# Minibinder mutations against a SnoaL-like domain

## The starting design

The target is a SnoaL-like domain from Suttonella ornithocola.

Target sequence: MAENYWRIICSQREEPLRQFFQFNAKIYWRHTGEAFIRVNTNYPGTWQADIERCDVMTNLTITAVRIFNTQKSYHVVSFIHHEKGKIHTLEEYWGEQLPPPNTRPSY

Starting 80-residue binder: NAAEHRSLPENRQAAINLRTELKITPRKIKVSKELLDEAIAAGDDPSIISFFRAFHRLVKDYLVSVKRQLKETLAAIAAA

In silico complex, binder last:
């Protein structure tokens, strides 16, 4: 599930991506499945995915994925709630991989 | 600009990729505007409308960046 899902996400093909979701799927923060699909398939640029971690449970799959191209790199942790082979709730936590700001205090 | 630091084969490939982005991005701008307009018409929460407004702006800014990068890349190819 996870490898195919992220391959399809990066392909930006709308109908294959829609096939992963229930009709009324909900995306946290208050997005519909349809809005999520259209945002992802119209996101600017070309992207690749490297699945760094995947935890599979009966109705929950958690992925930690690096999404990148030649210009940018992001990490996303996704809580993929699924039933009968379809996603009904998705929670995503995103971070862009950037150098620390020059003016930030030391950590 | 990054084009001045790439080899000629790398710049030729970058130009191909940027021409593809130039062709496909206008439709992405249209769809991002439709998402924003739909959220406004539906009376969605202000935070949702703000997200779609930012997304529409992001896609528009990307097209501007593609045009600039293509101009720089073609100039680097011509100078090689």
């Amino acid at each position: 599930m996870a490898e195919n899902y992220w391959r399809i996400i990066c392909s930006q093909r709308e109908e294959p991506l829609r096939q992963f979701f229930q009709f009324n799927a909900k995306i946290y923060w208050r997005h519909t499945g349809e809005a999520f699909i259209r945002v992802n398939t119209n996101y600017p640029g070309t992207w690749q995915a490297d699945i760094e971690r995947c935890d599979v449970m009966t109705n929950l799959t958690i992925t930690a994925v690096r999404i990148f191209n030649t210009q940018k790199s992001y990490h996303v942790v996704s809580f993929i709630h699924h039933e009968k082979g379809k996603i009904h709730t998705l929670e995503e936590y995103w971070g862009e991989q950037l150098p620390p700001p020059n003016t930030r205090p030391s950590y | 600009n990054a084009a001045e630091h790439r080899s000629l084969p790398e710049n030729r490939q970058a130009a191909i990729n940027l021409r593809t982005e130039l062709k496909i991005t206008p439709r992405k701008i249209k769809v991002s505007k439709e998402l924003l307009d739909e959220a406004i018409a539906a009376g969605d929460d202000p935070s949702i409308i703000s997200f779609f407004r930012a997304f529409h702006r992001l896609v528009k800014d990307y097209l501007v960046s593609v045009k600039r990068q293509l101009k720089e890349t073609l100039a680097a190819i011509a100078a090689a």

The binder lays two helices against the target. On helix 1, E21 hydrogen-bonds to target T46, K28 reaches target Q12, N42 and Y43, and E34 and E38 form salt bridges with target R38. Helix 2 runs a mostly nonpolar face, from I48 to Y62, along target R30, H31, V39 and the N42–G45 stretch.

Structures and binding effects here are a prediction model's presumably reasonable guesses, and none has been measured. Every mutation is in the binder. Each mutant is made from and compared with the incumbent, the best design so far.

## The middle of the interface

F52R with F55I is predicted to be very harmful. In the incumbent, F52 rests on target H31, and F55 on target V39, N42 and Y43. The mutant has no reliable bound pose. Trading both rings for a charge and a smaller branched chain probably undermines the packing, though their shares cannot be separated.

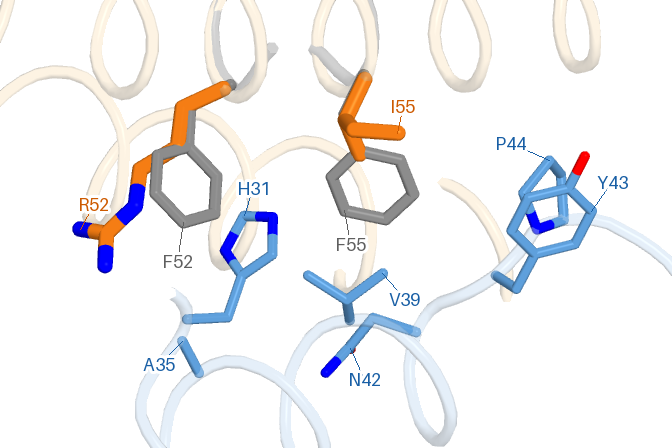
F52R and F55I laid onto the earlier design's pose near target H31, V39, N42 and Y43, with old side chains gray, new ones orange and target residues blue. Dashes in these pictures mark polar contacts in a single prediction; some don't hold up in repeat predictions, and the text doesn't count them.

With K28N, computed binding goes down. Asparagine still touches target N42 but loses lysine's hydrogen bonds to target Q12 and the Y43 backbone, probably because it is too short. Binder E21 also loses its bond to target T46.

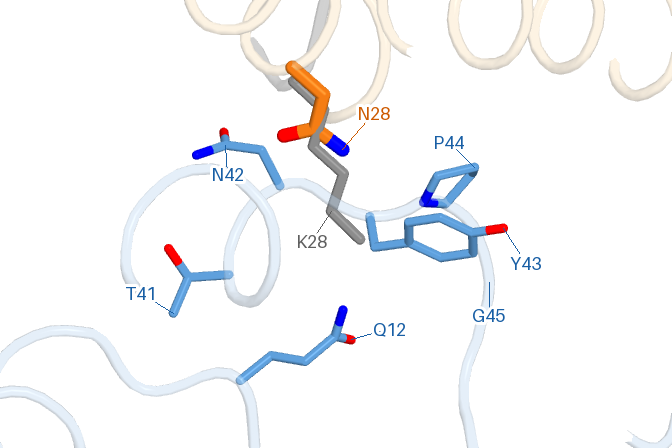
K28N with target Q12, N42 and Y43.

The L58H and Y62N mutant is expected to be a much weaker binder. L58 normally covers target Y43 and P44, and Y62 covers target P44 and G45. The model cannot place the mutant with confidence, which suggests that this patch wants broad, largely nonpolar partners.

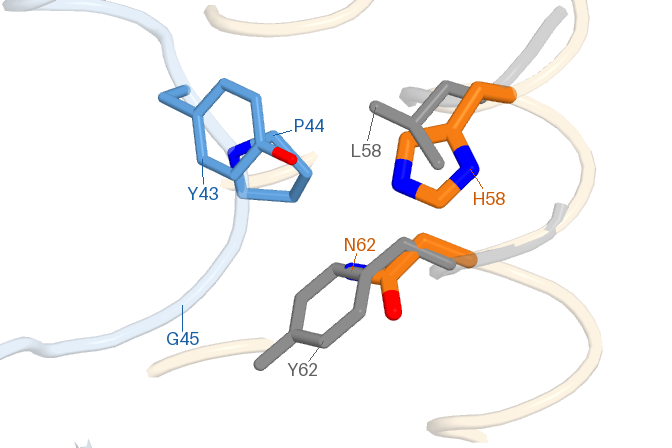
L58H and Y62N laid onto the earlier design's pose beside target Y43, P44 and G45.

F55W plus L58M sends computed binding sharply down. Both positions stay hydrophobic, yet their packing on target V39 and N42–P44 gives way to an uncertain pose. Shape may matter as well as hydrophobicity, since tryptophan is bulkier than phenylalanine and methionine more flexible than leucine.

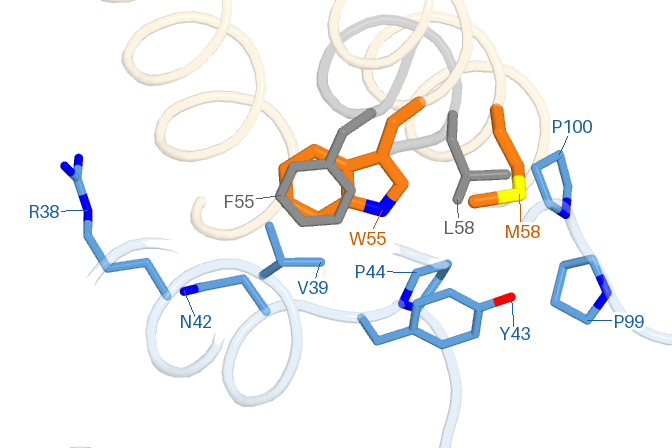
F55W and L58M near target V39, N42, Y43 and P44.

## Around target H31 and Q12

F51E is predicted to be helpful. Phenylalanine packs against target H31 and V39, whereas glutamate hydrogen-bonds to H31, and binder I48 now touches that histidine too. With target R30 next door, this end of the site plausibly suits an acid better than a ring. The mutant becomes the incumbent, and E51 is carried forward.

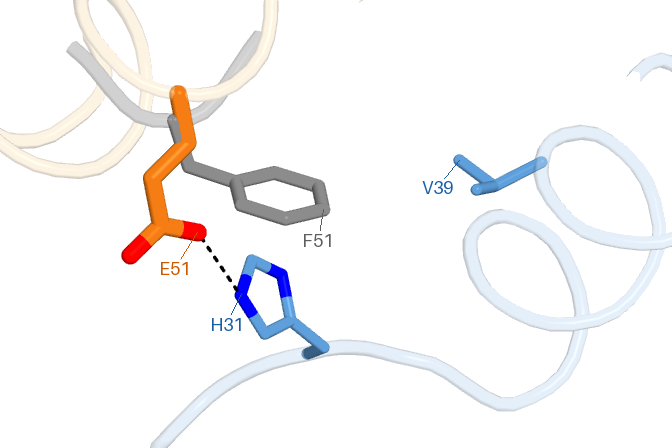
F51E with target H31 and V39.

Computed binding falls steeply with K28L. Leucine has no side-chain donor to replace lysine's bonds to target Q12 and the Y43 backbone, and no dependable pose emerges. Together with K28N, this points to a need for both reach and a polar tip.

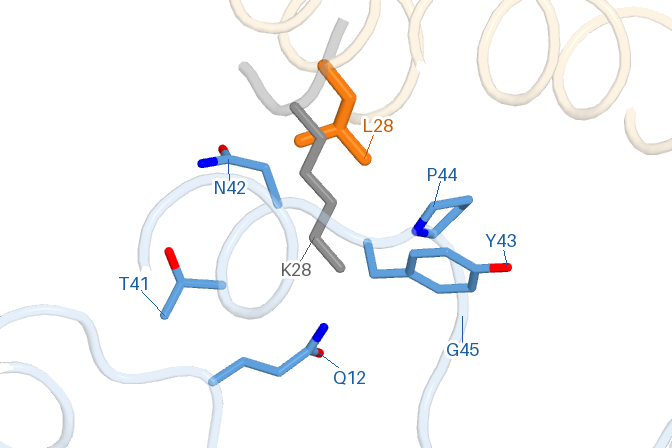
K28L near target Q12, N42 and Y43.

## Along the target helix and the loop after it

R27E with L35I is predicted to be harmless but no improvement, so the incumbent stays. Position 27 only grazes target N42 with either charge, and isoleucine packs on target R38 and V39 as leucine does. The salt bridge to target R30 passes from binder D45 to E51.

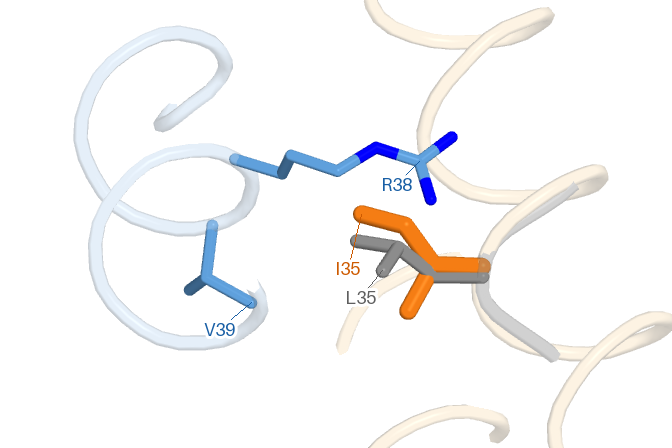
L35I against target R38 and V39.

I24Q and L58D together give what is expected to be a weaker binder. Position 24 makes no lasting contact before or after. At 58, aspartate gives up leucine's packing on target Y43 and P44, the likelier cause, as a short charged group covers rings poorly. The bond from binder Q69 to target Q71 also goes.

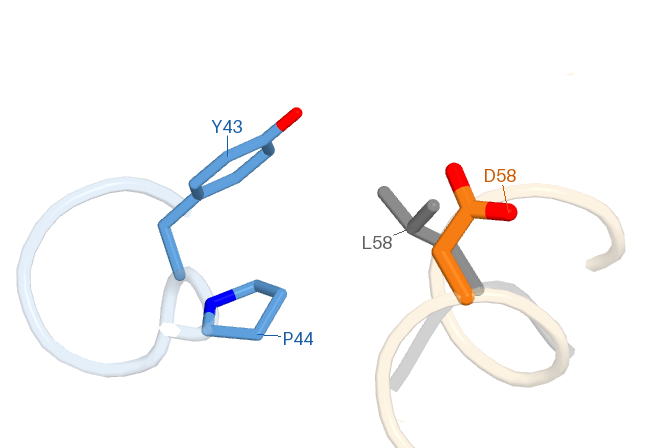
L58D beside target Y43 and P44.

For E21F with Y62W, computed binding goes down. Tryptophan keeps tyrosine's contacts with target P44 and G45, but phenylalanine merely leans on target T46, where glutamate makes a hydrogen bond. Binder K28 also shifts from target Q12 and the Y43 backbone to the T41 backbone. The lost polar contacts may explain the drop, but neither mutation is tested alone.

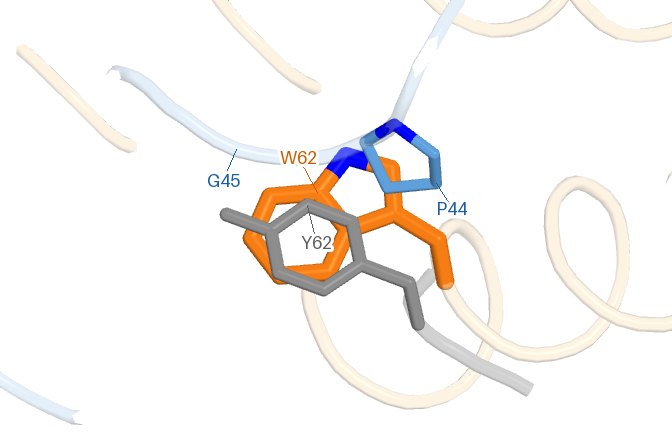
Y62W over target P44 and G45.

F55Y combined with L58D is predicted to be strongly harmful. The incumbent's packing on target V39 and N42–P44 is replaced by no trustworthy pose. Because the earlier L58D mutant still docks, the added hydroxyl at 55 may be an extra burden in this mostly nonpolar spot.

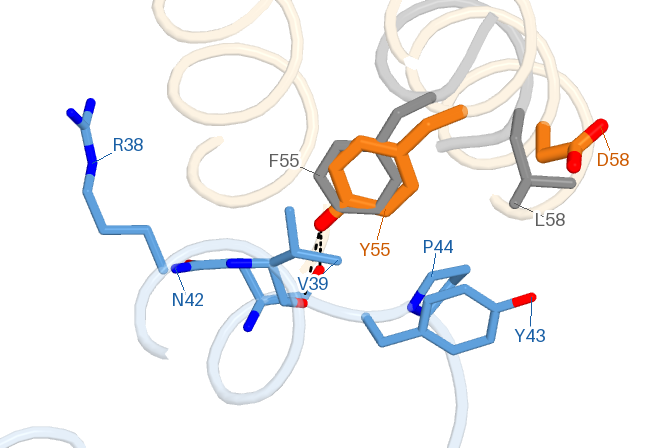
F55Y and L58D near target V39, N42, Y43 and P44.

A far weaker binder is expected from F55G with L58M. Methionine keeps the packing on target Y43 and P44, while glycine leaves target V39, N42 and Y43 without the phenylalanine ring. That loss is the likely main cause, and glycine may also loosen the helix. A new salt bridge from binder E51 to target R30 does not compensate.

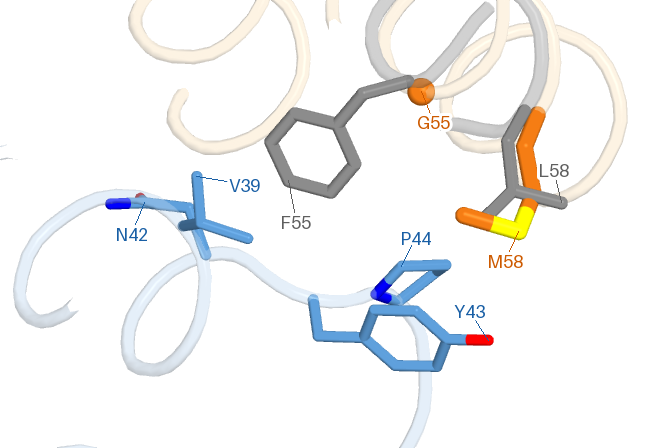
F55G and L58M with target V39, N42, Y43 and P44.

L35R paired with F52Y lowers computed binding. Arginine gains a salt bridge to target E14, but loses leucine's contact with target V39 and puts a positive charge beside target R38. Binder E34 and D45 lose their salt bridges to target R38 and R30, respectively. Either ring at 52 only brushes the target, so repulsion at 35 is the more plausible explanation.

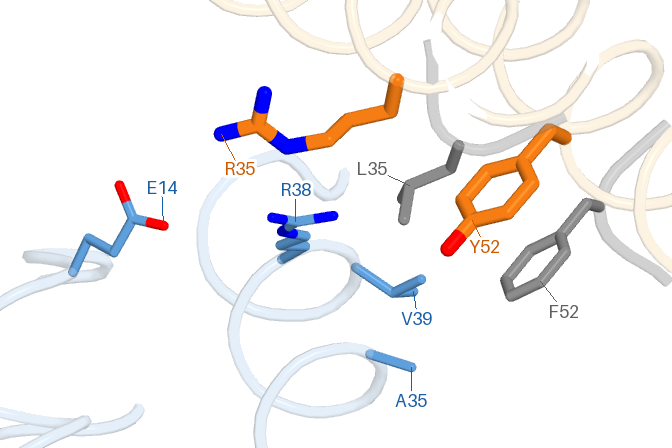
L35R and F52Y among target E14, A35, R38 and V39.

## Around target N42 to T46

E21N is predicted to be harmless, with no real gain, and is not kept. Like glutamate, asparagine packs on target G45 and hydrogen-bonds to T46. The position seems to have no need for a charge.

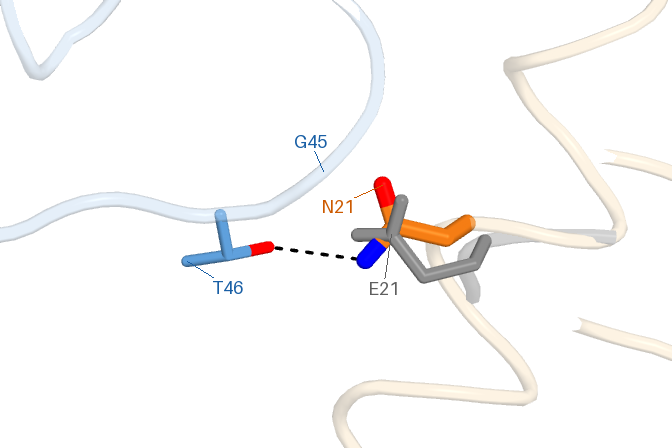
E21N beside target G45 and T46.

K28I with Q69M is expected to bind far more weakly. Neither new side chain can reproduce the old hydrogen bonds, from K28 to target Q12 and the Y43 backbone and from Q69 to target Q71, and the pose becomes uncertain. Given K28L, the change at 28 could be enough by itself.

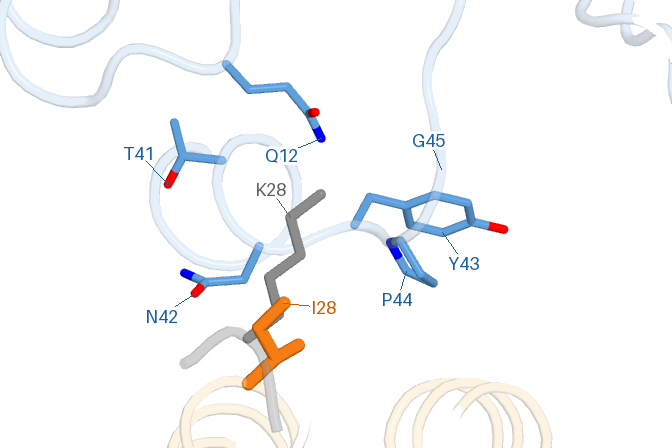
K28I near target Q12, N42 and Y43.

With I24K and V31N, computed binding goes up. I24 has no stable partner, whereas lysine hydrogen-bonds to target T46. Asparagine at 31 keeps valine's packing on target N42 and adds a hydrogen bond to it. Both put polar groups against polar target residues, which apparently outweighs losses such as the salt bridge from binder E34 to target R38. Neither can be credited alone, and both pass into the new incumbent.

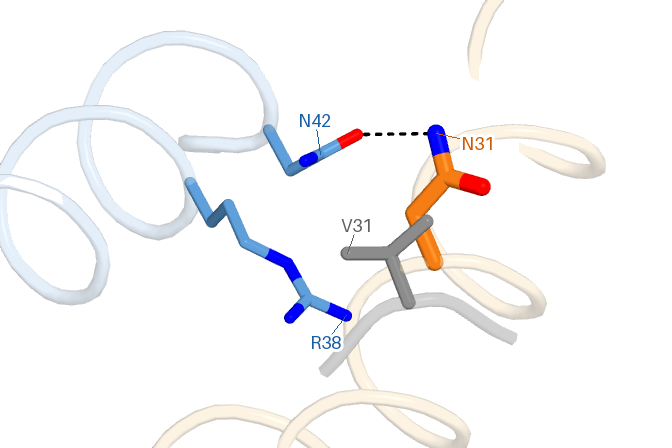
V31N with target R38 and N42.

Y62H leaves computed binding about level, and the incumbent keeps its tyrosine. Histidine stays on target P44 but loses G45, while binder E21 gains a bond to the target T46 backbone. A smaller ring seems sufficient to cover the proline.

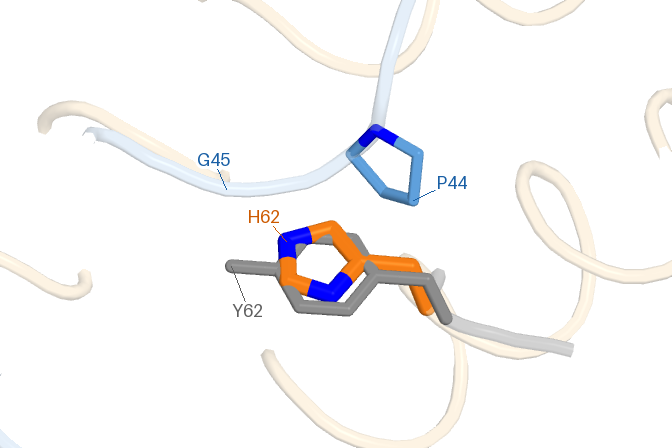
Y62H beside target P44 and G45.

## What the target wants

The best design overall carries I24K, V31N and F51E. It is expected to be a much stronger binder than the starting design, and its interface is modelled with confidence.

Final sequence: NAAEHRSLPENRQAAINLRTELKKTPRKIKNSKELLDEAIAAGDDPSIISEFRAFHRLVKDYLVSVKRQLKETLAAIAAA

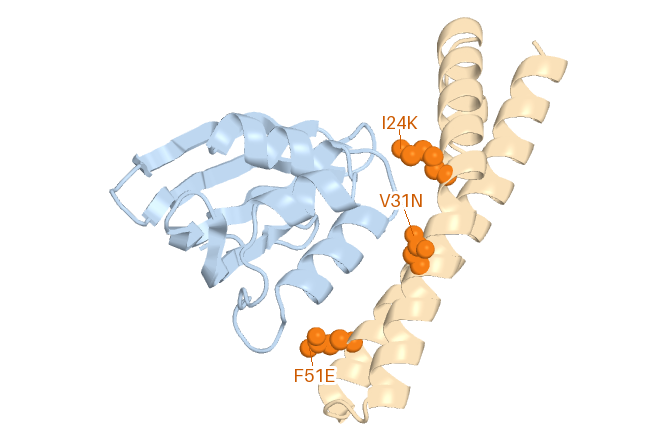
The whole final complex, with the target pale blue, the binder pale orange and the side chains that differ from the start as orange spheres.

The predictions favor a nonpolar center, with binder F55 on target V39, N42 and Y43, binder L58 on target Y43 and P44, and a ring such as tyrosine or histidine at 62 over P44. Every mutant that replaces F55 fares much worse, although each also carries a second mutation.

Around that center, they favor polar partners. The clearest case is binder K28, whose long side chain reaches target Q12 and the backbone at Y43 and G45. Glutamate or asparagine at 21 suits target T46, and the binder pair K24 and N31 adds bonds to target T46 and N42. Acids suit the basic residues: binder E38 pairs with target R38, and binder D45 and E51 with target R30, while E51 also bonds to target H31. Leucine or isoleucine serves at 35.

The predictions argue against short or nonpolar residues at 28. Less directly, from double mutants, they also argue against resizing or adding polarity to F55, aspartate at 58, phenylalanine at 21, and a positive charge at 35 beside target R38.